The binder covers a broad surface of a cupin domain-containing protein from Actinomycetes: the edge of its N-terminal strand, a patch where tryptophans lie beside charged side chains, and a partly nonpolar stretch near its C-terminus.

Target sequence: MIVAPGTGPALVRSTGSAPGRWQCLARRGMLFSECESVEHWDLPLGAVIPVEAAHGVEEAVVVLTGALTATIDGATVHASAGTCLFIPAGSDGILCAGTDRTRLLSVRCLPAQIAARLPVRIPELRPAAAPT

Starting minibinder, 91 residues: QKVYVFNPDSLEPNIKKVEKFAEEIEDEEVRNILLSLQIDQILKMLGNIKDARELEIAKRFVEVELKRTKSRKLKEELRELKAALEEVERQ

This is the structural model for those sequences.
Amino acid sequence: MIVAPGTGPALVRSTGSAPGRWQCLARRGMLFSECESVEHWDLPLGAVIPVEAAHGVEEAVVVLTGALTATIDGATVHASAGTCLFIPAGSDGILCAGTDRTRLLSVRCLPAQIAARLPVRIPELRPAAAPT
Amino acid sequence: QKVYVFNPDSLEPNIKKVEKFAEEIEDEEVRNILLSLQIDQILKMLGNIKDARELEIAKRFVEVELKRTKSRKLKEELRELKAALEEVERQ
Repeated sequence: MIVAPGTGPALVRSTGSAPGRWQCLARRGMLFSECESVEHWDLPLGAVIPVEAAHGVEEAVVVLTGALTATIDGATVHASAGTCLFIPAGSDGILCAGTDRTRLLSVRCLPAQIAARLPVRIPELRPAAAPT
Repeated sequence: QKVYVFNPDSLEPNIKKVEKFAEEIEDEEVRNILLSLQIDQILKMLGNIKDARELEIAKRFVEVELKRTKSRKLKEELRELKAALEEVERQ
């Protein structure tokens, strides 16, 4: 079992809004799977997250609270809480928060054809200290 | 049963791993993806850089990868990261 305590959310700047709050919950090096990251966002109204083809990831975005407008490869989708958006690798666009306190969970994975060309994944883990 | 602790926002282990992979991977497409993902992570973590040591590690990563890469897109991403790190340093 792996515990990811984190250091708290980072403030990420967004043009035209207050900063978003971002937290990495899991990243490459924690698992044997090809999961690149699990990320949590807490966004003010109008905050924008870019979707960039260069990252090479497939991405699942779950709207936990609030509302999200996704403009991906020229298509626009409005998503409320409980919606999951699956964004294929090679996509470009933006995700825009439609309310204050729009909270997202993002899971980013490499496609199998990319993952097959990576070095063998060996998790870099340290045993937890025993509680006293 | 063993319990592991892993801090996903630790810069140094992340950067060292990506640098090692970048040297070992002959496939330019895969290398560019890994570097682009690492740049994205550092950009998001800027507000959590704790001390001058972490800042220096990130700046050194940018300097090394700017010299190595022949990708125009990665150079743009690295220059953006460089500017963001310089702004953090001024504060």

Every structure and every effect on binding here is computed rather than measured, reflecting a model's assessment of the interface.

The binder's first strand pairs with target M1 and V3, and the following loop rests against target C24 through R27. Helix 1 meets target P119 and E124, while helix 2 runs from target R117 past H55 to W22. Each mutant is compared with the parent, the best design so far. Mutated residues always belong to the binder, and the partners they touch to the target.

The first mutation is N7→D, at a loop asparagine that grazes target G6 and T7. Where it is made, predicted affinity is preserved, and the parent stays. D7 only brushes target R126, so neither side chain seems to contribute much.

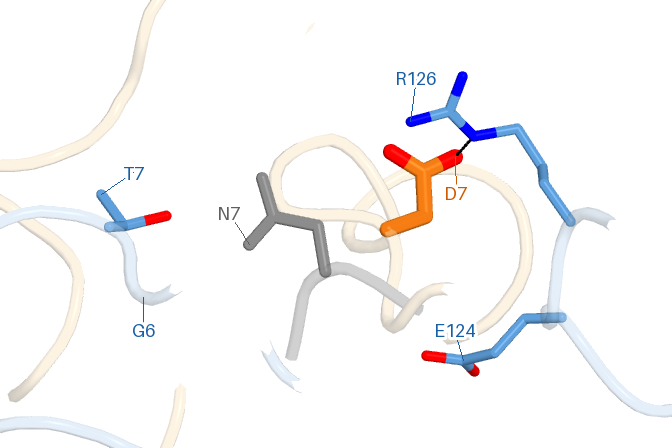
N7→D near target G6, T7 and R126, with the old side chain gray, the new one orange and target residues blue. Throughout, dashed lines are the polar contacts of just the one model drawn; the discussion ignores those that don't recur across predictions.

Next come K2→M, where the strand pairs with target M1; N7→Y in the loop; and D40→Y, where helix 2 forms a salt bridge with target R108 close to E39 and E52. Once these are made, the binder is expected to grip about as tightly as the parent, which is kept. M2 loses its backbone bond, Y7 lies against target P5 and T7, and Y40 against P50 and H55. New packing may offset the lost polar bonds.

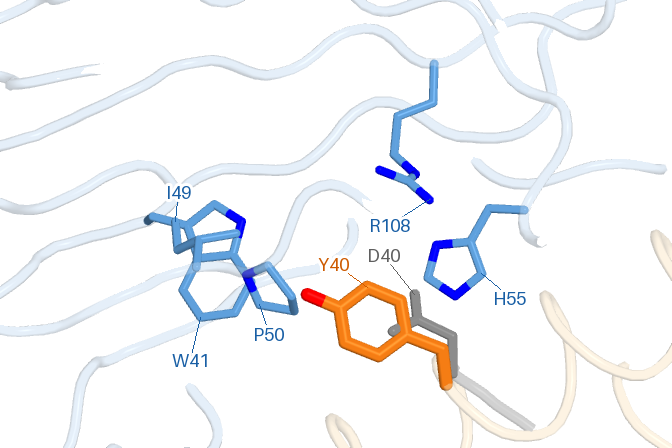
D40→Y with target P50, H55 and R108.

Q41→L replaces a helix 2 glutamine in faint contact with target W22, C24 and R27. Scored against the parent, its predicted binding is better, and it becomes the new parent. L41 settles against target W22, and in this setting a nonpolar side chain plausibly suits the indole ring better than an amide with no firm partner.

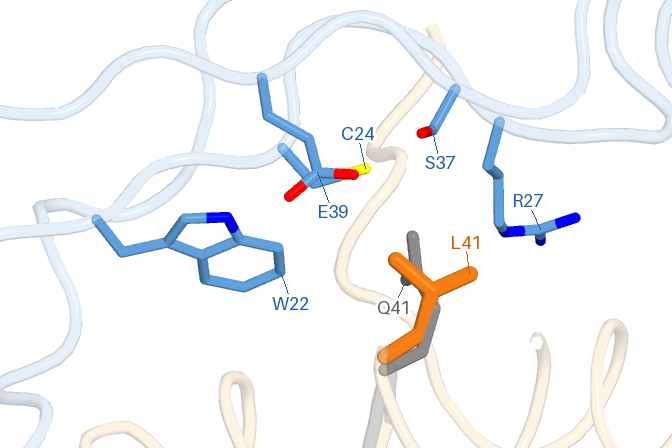
Q41→L with target W22, C24 and R27.

The loop mutation N7→D now accompanies K44→R and N48→G in helix 2. K44 lies across target V12, W22 and W41 and pairs with E39, while N48 hydrogen-bonds to target T7 and G8 and touches A10. With these mutations, the modelled interaction is severely undermined, and none is kept. D7 grazes target R27, R44 retains the salt bridge but leaves V12, and G48 has no steady partner. Lost packing and glycine's tendency to loosen helices may both matter.

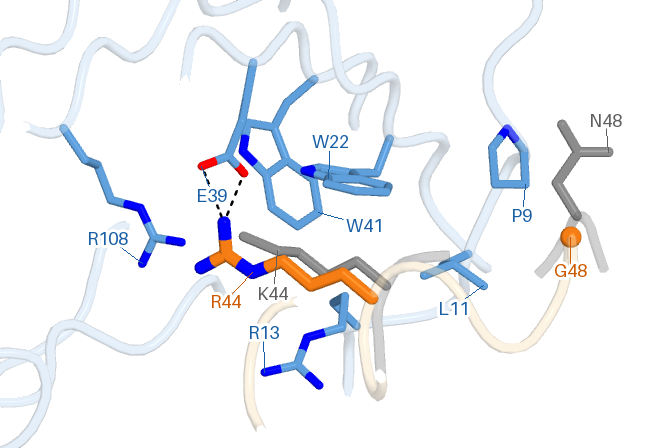
K44→R and N48→G with target W22, E39 and W41.

F6→A changes a strand residue touching target R27, M30 and E124; P8→L, a loop residue nestled among A4, C24 through R27 and M30; and M45→Y, a helix 2 residue on W22. The model reports essentially unaltered binding, so the parent stands. A6 keeps the backbone bond to target V3, L8 retains much of proline's packing, and Y45 adds target T7 and C24, perhaps compensating for the missing phenyl ring.

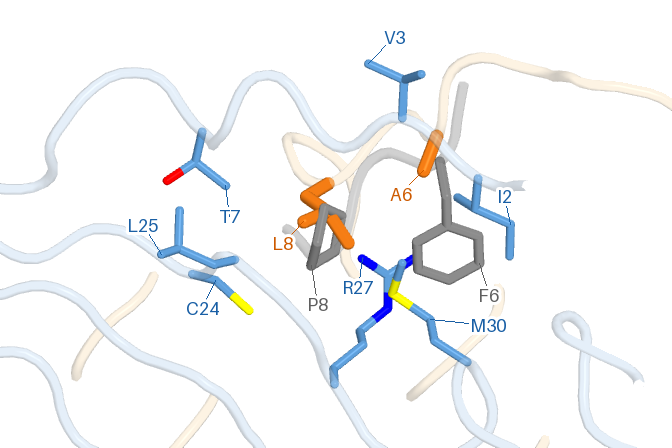
P8→L and F6→A with target V3, C24, R27 and M30.

Another mutant combines D9→G in the loop, N14→S in helix 1, L41→V in helix 2 and K82→L in helix 4. D9 hydrogen-bonds to target T7 and N14 to R27, L41 touches W22, and K82 has no regular partner. Predicted affinity slips, and the mutant is dropped. S14 still bonds to target R27, but G9 lets go of T7, V41 trades W22 for R27, and L82 remains unengaged. Either loss could contribute.

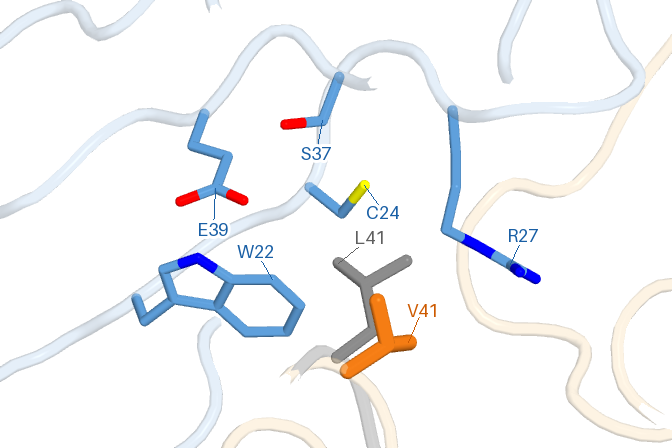
L41→V with target W22, C24 and R27.

N7→D and D9→N, both beside target T7, are joined by L37→R and M45→Q in helix 2. L37 contacts target E36, H55, V57 and L110, and M45 contacts W22. This binder is expected to hold the target more loosely than the parent, which stays. D7 meets target P5, N9 adds a bond to the C24 backbone, and Q45 remains on W22. R37 reaches target S37 and E39 but approaches R108; repulsion in this particular arrangement may hurt, though no mutation is isolated.

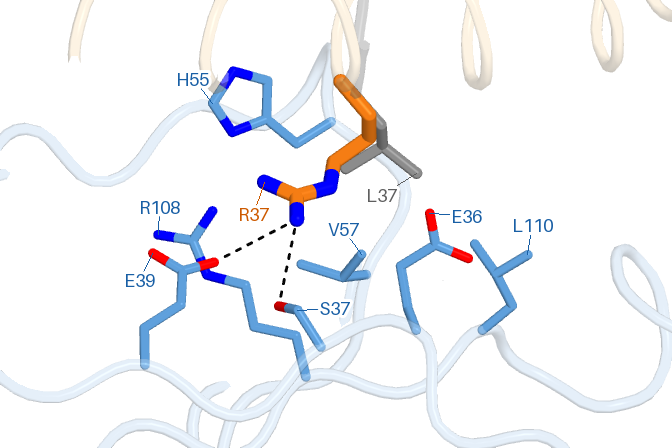
L37→R with target E36, E39, H55 and R108.

Within helix 2, S36→H alters a serine skimming target A54 and H55, while L41→Q and M45→Q alter two neighbours of W22. Computed binding is judged equivalent, leaving the parent in place. H36 leans on target A54 and Q45 on W22, while Q41 makes only light contact. The histidine may make up for the lost leucine.

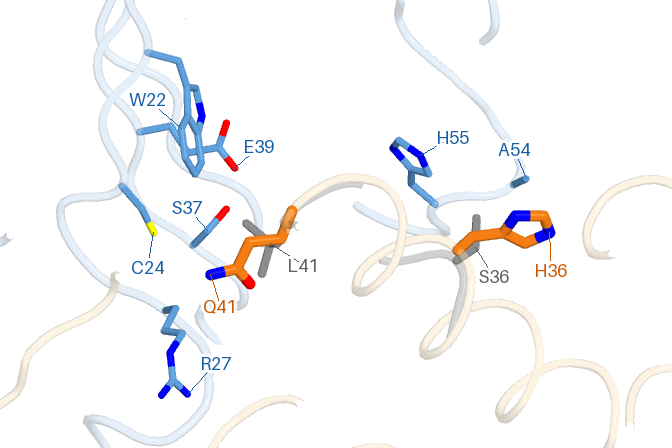
L41→Q and S36→H with target W22, A54 and H55.

P13→L and K20→E in helix 1 arrive with L41→D and G47→S in helix 2. P13 grazes target R27 and E124, K20 has no stable contact, L41 sits on W22, and G47 brushes A10 and L11. The predicted interaction is largely undisturbed, and the parent is retained. L13 and E20 offer little contact, D41 pairs with target R27 near the like-charged E39, and S47 bonds to the L11 backbone. These polar gains may balance lost packing.

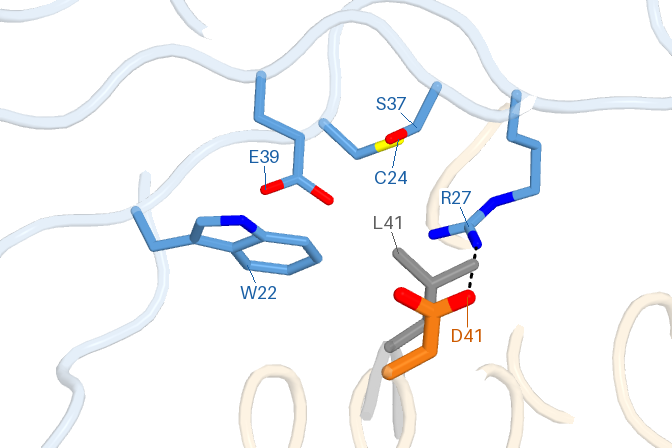
L41→D with target W22, R27 and E39.

K17→Q neutralizes a helix 1 lysine that pairs with target E124 and bonds to the backbone of I122. The model finds binding about unchanged, and the lysine stays. Q17 keeps only the bond to target I122, suggesting that the salt bridge adds little.

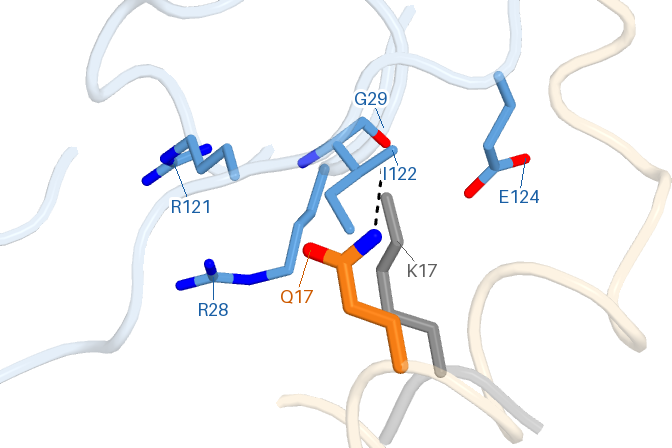
K17→Q with target I122 and E124.

F6→S removes the strand's ring from target R27, M30 and E124, F21→W enlarges a helix 1 residue on P119, and K44→V replaces the lysine paired with E39. Where all three are made, predicted affinity falls sharply, and they are discarded. S6 keeps only its backbone bond, W21 moves to target R28, and V44 touches both tryptophans without reaching E39 or V12. Since an earlier mutant tolerates losing F6, K44 is a reasonable suspect, though unproven.

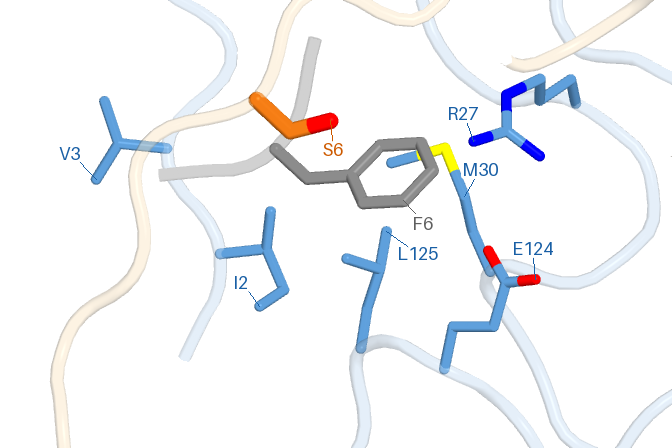
F6→S with target V3, R27, M30 and E124.

E24→K changes a helix 1 residue with no steady partner. With it in helix 2 come I33→M, on target I114, and L37→R, among E36, H55, V57 and L110. Once these are made, the binder is predicted to grip more tightly, and it becomes the parent. K24 rests on target P119, and M33 spans H55, G56 and I114. This time R37 pairs with target E36 and bonds to the H55 backbone, despite nearby R28, so its value probably depends on its surroundings.

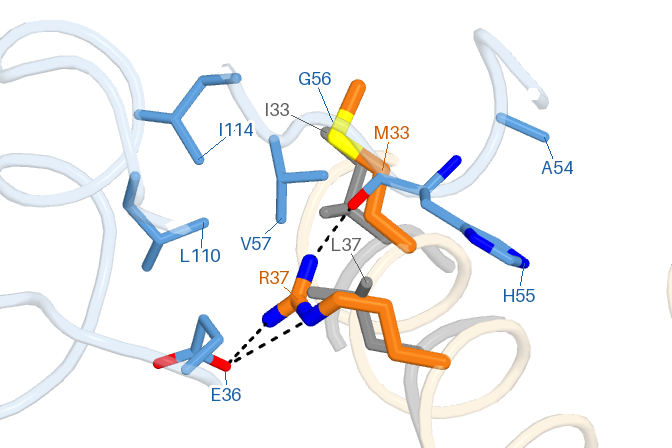
L37→R and I33→M with target E36, H55, G56 and I114.

Y4→W, V5→L and F6→W enlarge strand residues touching target P127, P5 and the R27, M30 and E124 cluster respectively, while R37→W replaces the partner of E36. Modelled binding is judged far worse, so the parent remains. Strand pairing survives and W4 gains packing, but L5 shifts to target V3, W6 packs only against M30, and W37 forfeits arginine's polar bonds. Extra bulk apparently cannot replace those specific contacts.

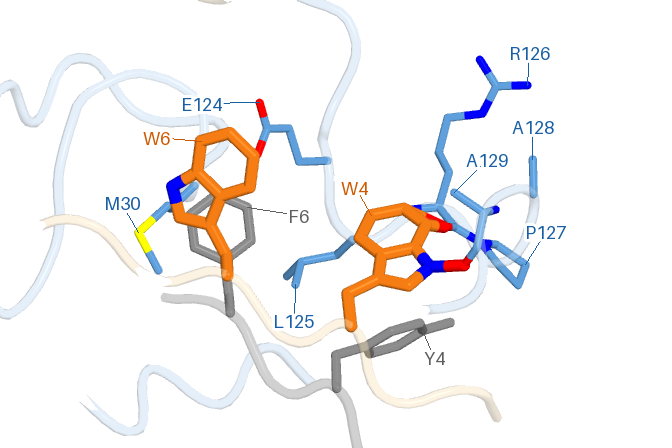
F6→W and Y4→W with target M30, L125, R126 and P127.

D9→A removes the loop's hydrogen bond to target T7. In helix 2, V30→R changes a residue against target R117 and L118, and K44→I replaces the partner of E39. The computed interaction is badly weakened, and the mutant is set aside. The model cannot place this binder reliably, so its contacts are unknown. A positive charge near target R117 and the loss of lysine's salt bridge are plausible causes.

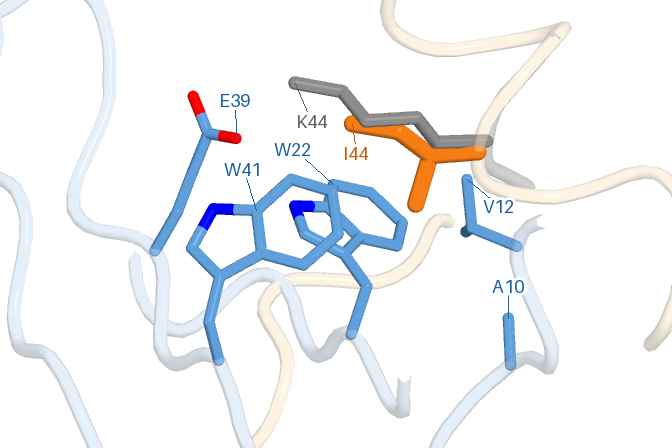
K44→I, with the mutant laid onto the parent's pose, near target W22, E39 and W41.

M33→I alone restores the starting residue where methionine spans target H55, G56 and I114. The model predicts greatly impaired binding, and M33 stays. I33 touches only target G56. This single mutation shows that methionine matters in the present parent, probably because its long, flexible chain reaches surface that branched isoleucine cannot.

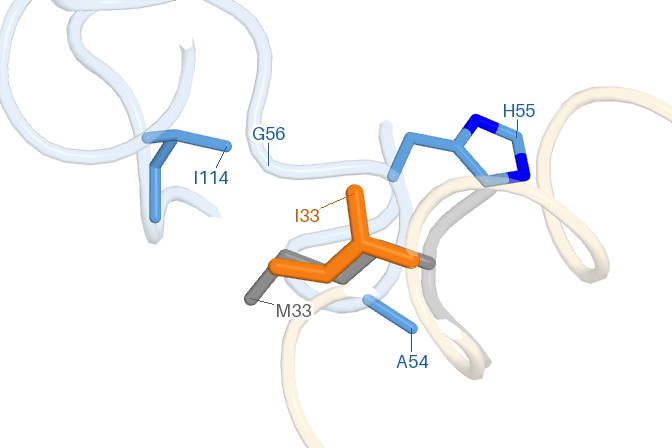
M33→I with target H55, G56 and I114.

Y4→W alters the strand at target M1 and V3, and F21→P alters helix 1 at R28, L118 and P119. In helix 2, E29→M and G47→Q change residues bonded to target R117 and L11. Together they strongly undermine the predicted interaction and are not kept. The binder shifts: W4 pairs with target G6, P21 and M29 lose contact, and Q47 merely skims P9 and A10. Proline may distort helix 1, although the causes cannot be separated.

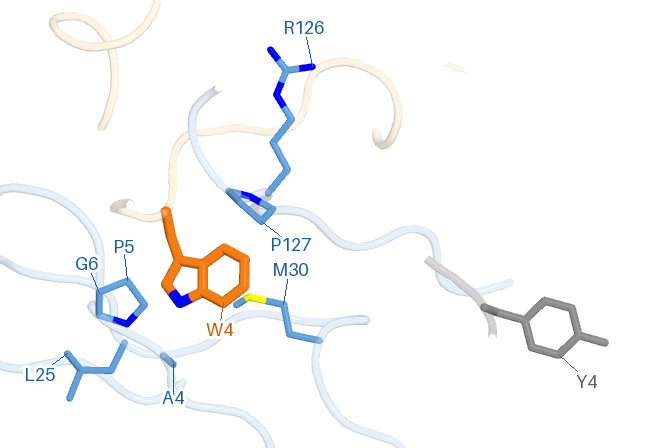
Y4→W, with the parent laid onto the new pose, near target P5, G6, M30 and R126.

N7→M and P8→R change loop residues that respectively graze target P5 and G6 and nestle against C24 through R27. M33→E changes the methionine on target I114, and E77→R a helix 4 residue near E52. Predicted affinity drops steeply, and the parent is unchanged. No trustworthy pose emerges to explain this, but putting charges at two packed positions, 8 and 33, is likely costly.

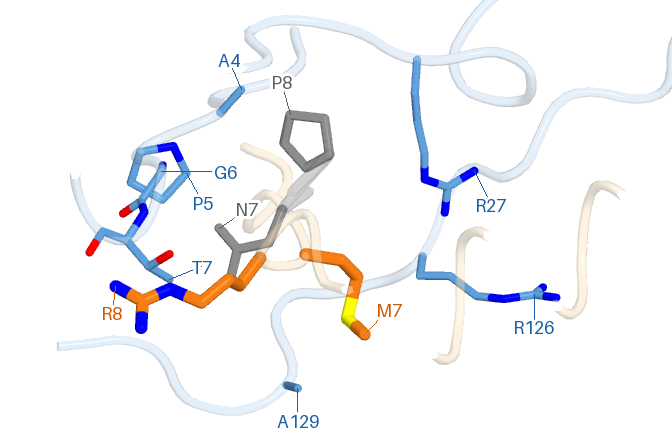
P8→R and N7→M, with the mutant laid onto the parent's pose, near target A4, P5 and R27.

D9→N changes the loop at target T7, N14→A changes helix 1 at R27, and G47→S and N48→L change helix 2 residues bonded to the backbones of L11 and G8. This binder is expected to grip more tightly than the parent and replaces it. N9 keeps target T7 and adds a bond to the C24 backbone, A14 stays against R27, S47 bonds to the L11 backbone, and L48 covers A10. The added bond and nonpolar packing may both help, but no single mutation can take the credit.

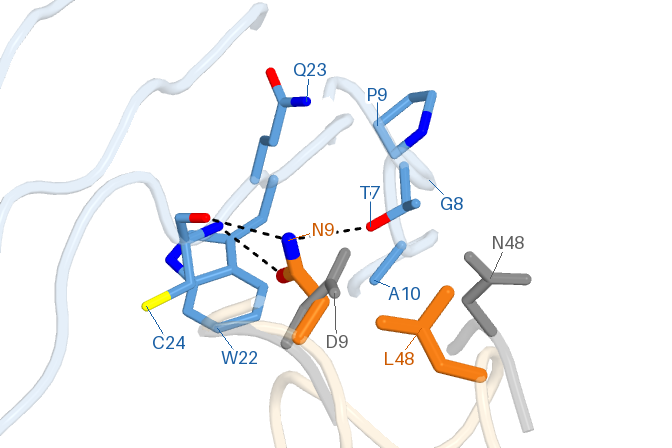
D9→N and N48→L with target T7, G8, A10 and C24.

That mutant is the best overall, carrying D9→N, N14→A, E24→K, I33→M, L37→R, Q41→L, G47→S and N48→L. It is predicted to bind far better than the starting design, with a confidently modelled interface.

Final sequence: QKVYVFNPNSLEPAIKKVEKFAEKIEDEEVRNMLLSRQIDLILKMLSLIKDARELEIAKRFVEVELKRTKSRKLKEELRELKAALEEVERQ

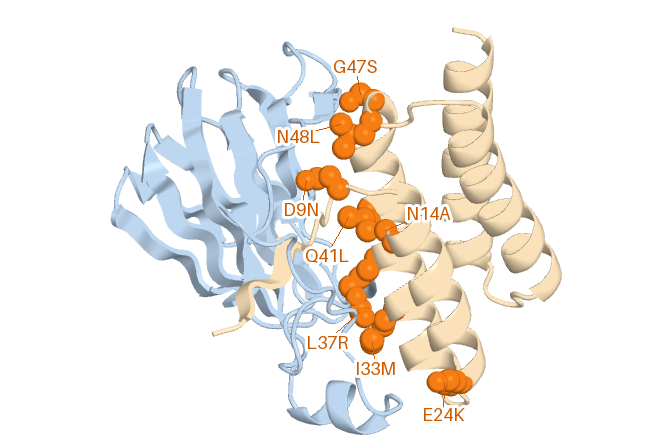
The final complex, with the target pale blue, the binder pale orange and side chains that differ from the start as orange spheres.

For this target, the predictions favor a binder that pairs strand residues 2 to 6 with the N-terminal strand and lays helix 2 across the adjoining surface. The clearest preferences, each isolated by a single mutation, are a flexible methionine at binder position 33, reaching target H55, G56 and I114, and a leucine at 41 against target W22. Binder K44 also appears important, laying its hydrocarbon stem on two tryptophans while pairing with target E39: every mutant replacing it fares far worse, though always with other mutations present.

With less certainty, the predictions favor an uncharged packing residue at binder position 8, a hydrogen-bonding one at 9, nonpolar side chains at 21 and 30 near target L118, and an arginine at 37 when it can reach target E36. Binder positions 7, 17 and 45 seem more forgiving. The changes to avoid, judging from the combined mutants, are new charges at 8, 30 or 33, proline or glycine introduced into the contacting helices, and several bulky replacements along the strand at once.